Editing a nanobody against an Acinetobacter DUF4325 domain-containing protein

The target, a DUF4325 domain-containing protein from Acinetobacter: MIKVFSLPYGDLASRTLAVPFRQMLETAFIEDKSSIIELDLKAVQSISESYADELFGILVKEFGVETVLDRMKIINADDYVLESIASVIDRRATNFC

The starting nanobody, numbered sequentially rather than by an antibody scheme: EVQLVESGGGLVQPGGSLRLSCAASGFSFRIIWAAWYRQAPGKGRELVAGITSSGRTGYADSVKGRFTISRDNAKNTLYLQMNSLRPEDTAVYYCAALVRPLRTRTASYHWGQGTLVTVSS

All structures and changes in binding were computed, not measured.

Round 1 introduced S53R+G58K+L98I+R100P, and predicted affinity worsened greatly against the starting design, which remained the baseline. Binder Ser53 had hydrogen-bonded to target Glu83, while binder Arg100 had engaged target Asp79 and the Ala77 backbone. Proline cannot replace those arginine contacts and may have distorted the CDR3 loop, but the complex could not be modelled reliably.

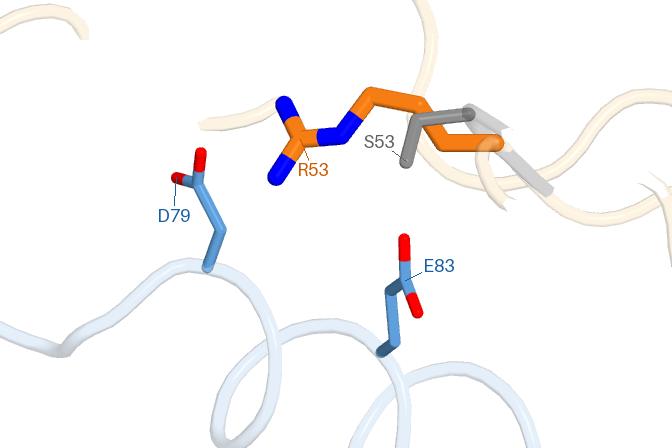
S53R near target Asp79 and Glu83, with the old side chain gray, the new one orange and target residues blue. Dashes in these pictures mark polar contacts in a single prediction; the text counts only contacts that most of the models share.

In round 2, G58R+Y109W was predicted to bind far more tightly and became the baseline. Binder Tyr109 had contacted only target Leu69; the larger tryptophan also reached Ile74, Ala86 and Ile89, plausibly filling this hydrophobic patch better. Binder Arg58 added a hydrogen bond to target Ser87. Elsewhere, binder Ile32 gained contact with target Glu83, and binder Tyr37 and Leu47 with target Ala93. Either edit could have contributed.

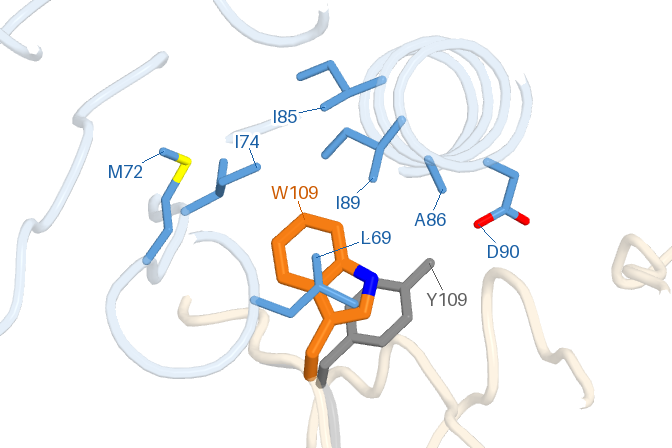
Y109W among target Leu69, Ile74, Ala86 and Ile89.

Following R105I+T106L+S108Y+W109Y in round 3, predicted binding was sharply reduced. These edits removed the tryptophan and altered the CDR3 stretch lying along target Lys73 to Asn76. No dependable structure emerged, so lost packing was only a possible cause.

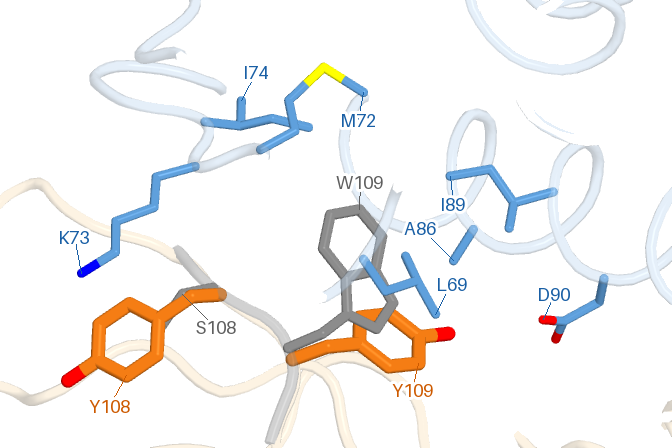
W109Y+S108Y near target Leu69, Lys73 and Ile74.

With W33F+T52Y+R105F+S108W in place in round 4, the binder was predicted to fall far short of the baseline. Binder Phe33, lacking tryptophan's ring NH, kept its packing but lost the hydrogen bond to target Asp90. Binder Tyr52 now bonded to that aspartate, while binder Tyr37 no longer did. This rearrangement may have outweighed the contacts gained elsewhere.

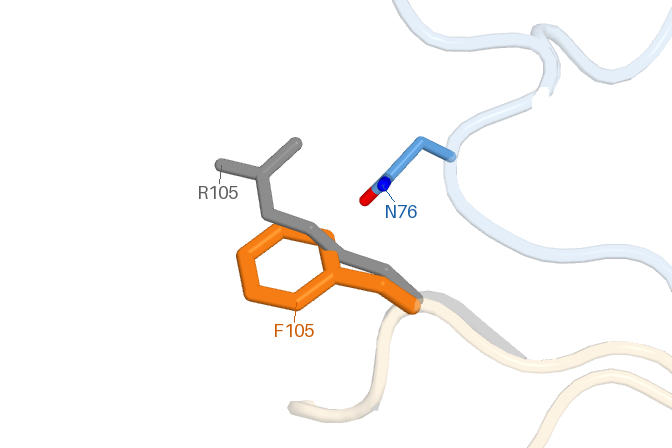
R105F beside target Asn76.

Round 5 introduced R30K+S108E; predicted affinity was maintained, and the baseline stood. Binder Lys30 preserved the salt bridge to target Asp79, and binder Glu108 added one to target Lys73, while binder Thr52 lost packing against target Glu83. Surface salt bridges often yield little because both charges must shed water.

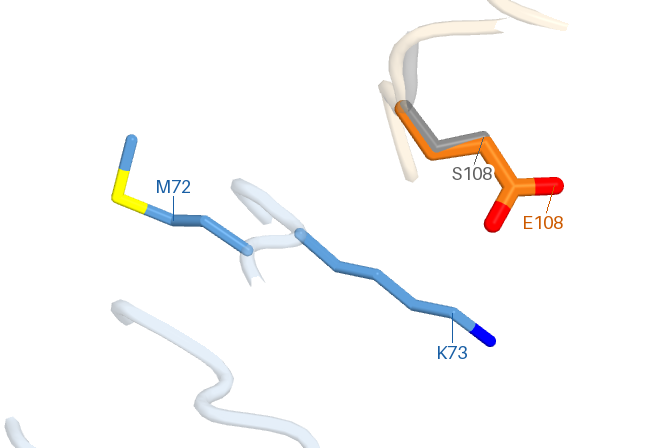
S108E beside target Met72 and Lys73.

In round 6, R30S+W33F was predicted to bind more loosely than the baseline. Binder Ser30 was short and uncharged, forfeiting the salt bridge to target Asp79, and binder Phe33 again offered no hydrogen bond to target Asp90. Either lost partnership could explain the decline.

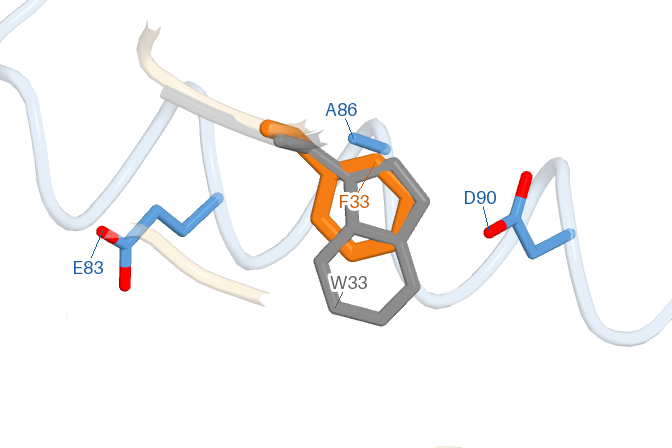
W33F near target Glu83, Ala86 and Asp90.

Following R30L+S53T+R58H+R100H in round 7, modelled binding was reduced. Both salt bridges to target Asp79 disappeared: binder Leu30 only grazed it, and binder His100 supplied a hydrogen bond instead. Binder His58 also lost the bond to target Ser87. Removing three arginines probably suited this largely acidic helix poorly.

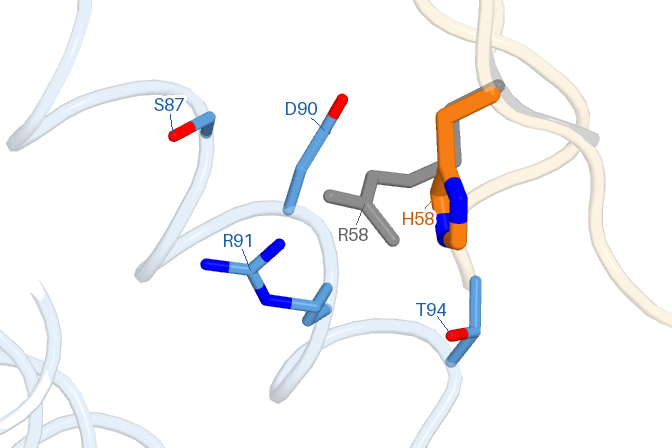
R58H near target Ser87, Arg91 and Thr94.

With A35Y+G50P+R105E+S108N in place in round 8, the binder was predicted to underperform the baseline. Binder Pro50 settled against target Asp90, and binder Trp33 and Arg100 gained contacts. However, binder Tyr37 lost its hold on target Asp90 and Ala93, as did binder Ile32 on target Glu83, suggesting an unfavorable shift of the interface.

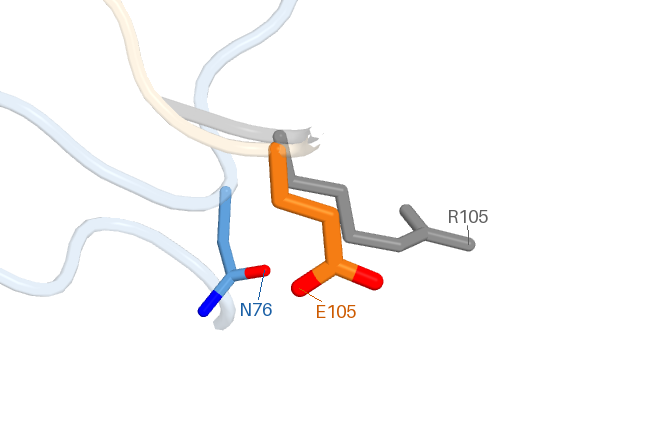
R105E beside target Asn76.

Round 9 introduced T52Y+W109Y, and predicted affinity worsened greatly. Binder Tyr109 retained target Leu69 but no longer reached Ile74, Ala86 or Ile89. Binder Tyr52 exchanged threonine's contacts with target Glu83 for packing against Ala86 and Ser87 and a hydrogen bond to Asp90. Poorer hydrophobic coverage was a likely cause, although the bulky Tyr52 may also have hurt.

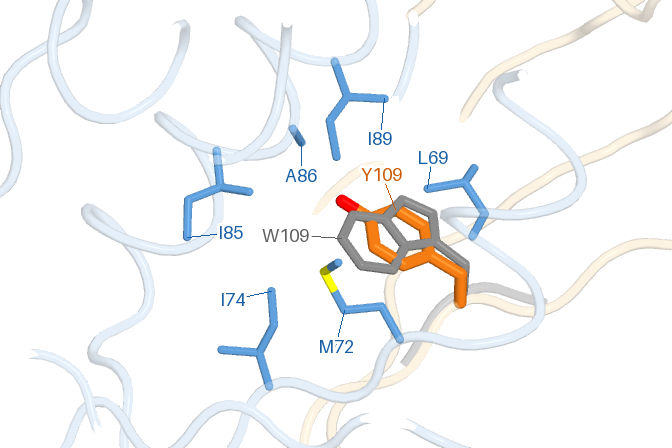
W109Y among target Leu69, Ile74, Ala86 and Ile89.

In round 10, W33H+T52S+R100K+T106V was predicted to bind more tightly, and these edits joined G58R+Y109W in the baseline. Binder His33, with two ring nitrogens, hydrogen-bonded to both target Glu83 and Asp90 while retaining its packing. Binder Ser52 largely released target Glu83, which gained a backbone hydrogen bond with binder Ser53. Binder Lys100 kept the salt bridge to target Asp79 and bonded to the Ala77 backbone. Binder Val106 packed as threonine had, and binder Arg58 lost its bond to target Ser87. The revised polar network plausibly explained the gain, although no edit was isolated.

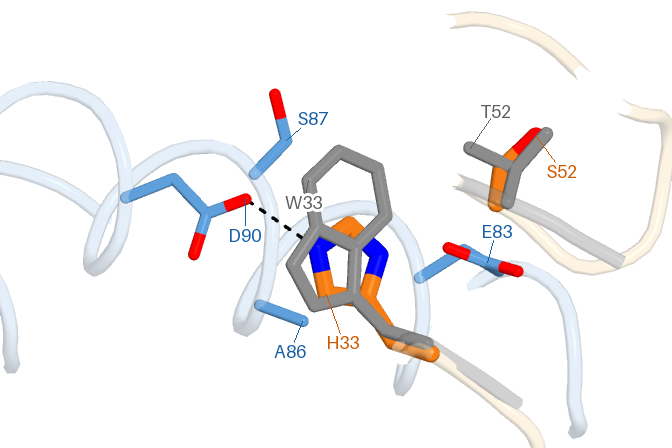
W33H+T52S near target Glu83, Ala86 and Asp90.

Following R30K+S108E in round 11, predicted binding was essentially unaltered, and the edits were not kept. As before, binder Lys30 paired with target Asp79 and binder Glu108 with target Lys73. The extra charge pair brought no evident benefit on either background.

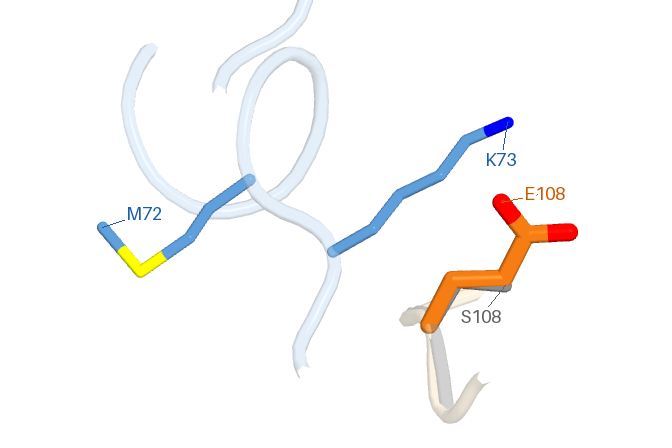
S108E beside target Met72 and Lys73.

With R105Y+W109V in place in round 12, the binder was predicted to trail the baseline. Binder Tyr105 preserved the packing and backbone hydrogen bond with target Asn76, whereas the small binder Val109 reached only target Leu69. An underfilled hydrophobic patch was the likelier explanation.

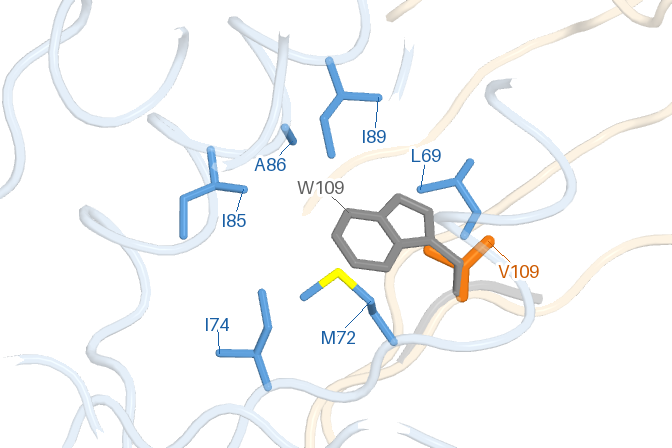
W109V among target Leu69, Ile74, Ala86 and Ile89.

Round 13 introduced I32V+H33Y+K100T+A107V, and computed affinity worsened greatly. Binder Val32 retained only target Leu82, binder Tyr33 bonded to target Asp90 but not Glu83, and binder Thr100 lost target Asp79 and Ala77. Binder Val107 added packing against target Ile74, but binder Arg105 lost its backbone bond to target Asn76. Several losses probably accumulated.

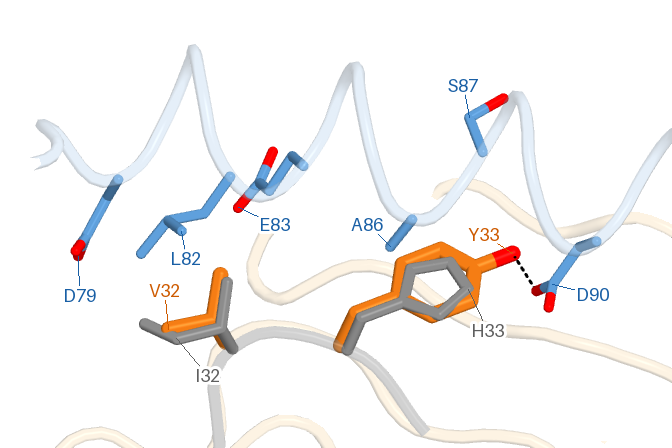
H33Y+I32V near target Asp79, Leu82, Glu83 and Asp90.

In round 14, R30Y+K100A+R105H+W109M was predicted to bind far more loosely than the baseline. The edits removed both positive partners of target Asp79 together with binder Trp109. These losses could account for the result, but the model was too uncertain to assign new contacts.

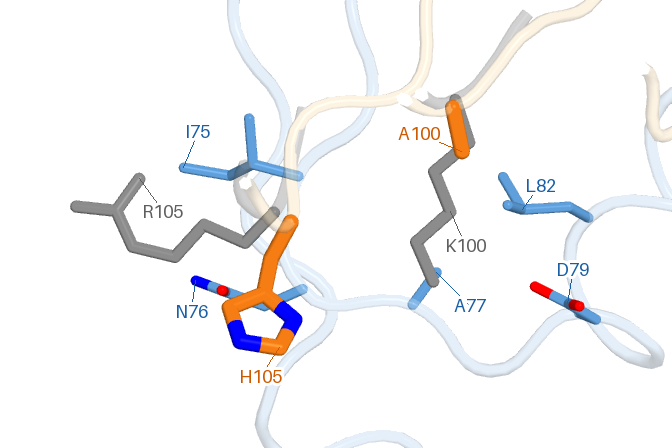
R105H+K100A near target Asn76, Ala77 and Asp79.

Following S52Q+V106Y in round 15, predicted binding was reduced. Binder Tyr106 still lay against target Lys73 and Ile75, and binder Gln52 made only marginal contacts. However, binder His33 and Ser53 each lost a hydrogen bond to target Glu83, suggesting that the longer glutamine disturbed its neighbors.

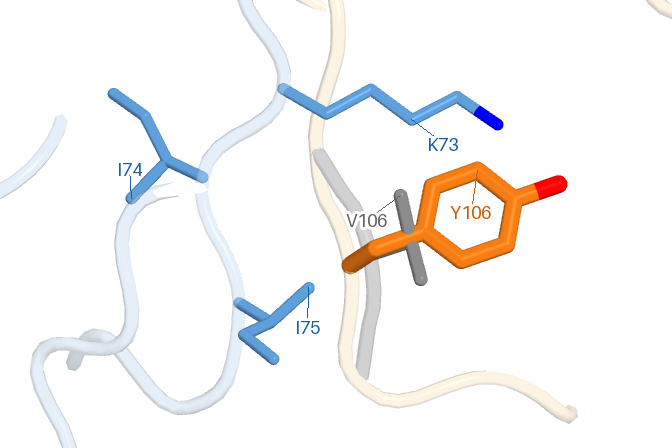
V106Y beside target Lys73, Ile74 and Ile75.

With I32T+R58Y+R105M+S108D in place in round 16, the binder was predicted to underperform the baseline. Binder Thr32 gave up isoleucine's packing against target Asp79, Leu82 and Glu83, and binder His33 lost packing against target Asp90. A hydrogen bond from binder Tyr58 to that aspartate and a salt bridge from binder Asp108 to target Lys73 apparently did not compensate.

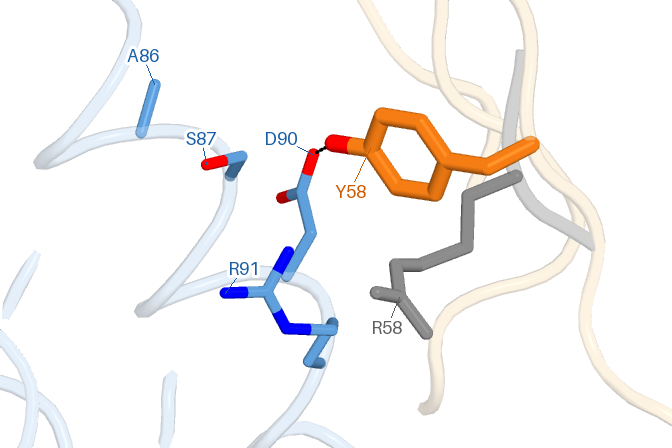
R58Y near target Ser87, Asp90 and Arg91.

Round 17 introduced H33F+S53N, and predicted affinity worsened. Binder Phe33 still rested against target Ala86 and Asp90 but could not hydrogen-bond to Glu83 or Asp90. Binder Asn53 also lost serine's bonds to target Glu83. Ring packing alone seemed insufficient at this acidic surface.

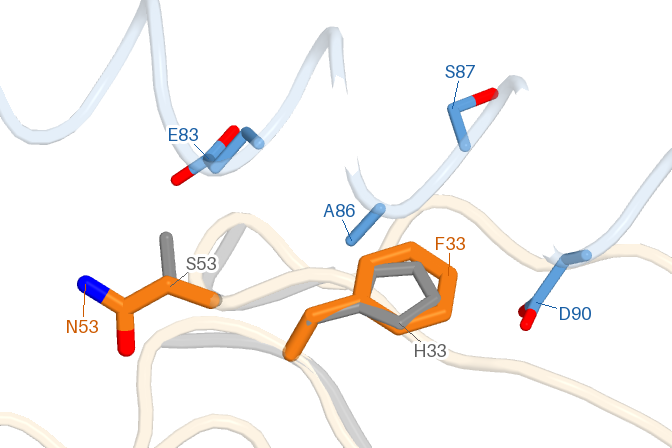
H33F+S53N near target Glu83, Ala86 and Asp90.

In round 18, R58N+S108G was predicted to be about level with the baseline and was not adopted. Binder Asn58 hydrogen-bonded to target Asp90 and removed a positive charge near target Arg91, while binder Gly108 surrendered most contact with target Lys73. These effects may have been small or may have cancelled.

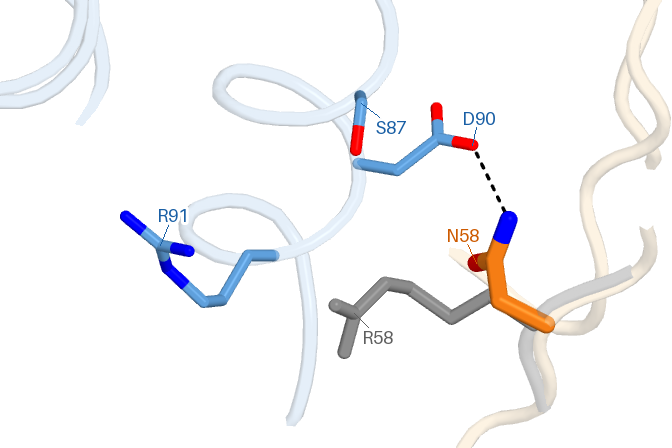
R58N near target Ser87, Asp90 and Arg91.

The best design, from round 10, carried W33H+T52S+G58R+R100K+T106V+Y109W and was predicted to bind far better than the start, with a confidently modelled interface: EVQLVESGGGLVQPGGSLRLSCAASGFSFRIIHAAWYRQAPGKGRELVAGISSSGRTRYADSVKGRFTISRDNAKNTLYLQMNSLRPEDTAVYYCAALVKPLRTRVASWHWGQGTLVTVSS

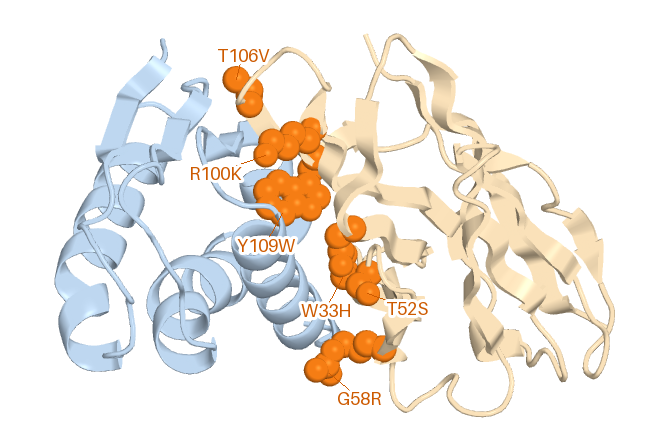
The final complex, with the target pale blue, the binder pale orange and side chains differing from the start as orange spheres.

Although edits were only tested in groups, the predictions favored a large hydrophobic side chain, tryptophan, at binder position 109, covering target Leu69, Ile74, Ala86 and Ile89. Along the acidic helix, they favored positive residues at binder positions 30 and 100 for target Asp79, isoleucine at binder position 32 against target Leu82, and histidine at binder position 33 linking target Glu83 and Asp90, supported by small serines at binder positions 52 and 53. Binder residues 105 and 107 paired through their backbones with target Asn76 and Ile74. The binder's framework residues Tyr37, Arg45, Leu47 and Trp111 completed the interface but were never varied, while its positions 58 and 108 tolerated some substitution. On the binder, the predictions disfavored designs that shrank residue 109 or 32, removed the charge at 30 or 100, placed phenylalanine or tyrosine at 33, or added bulk at 52 or 53.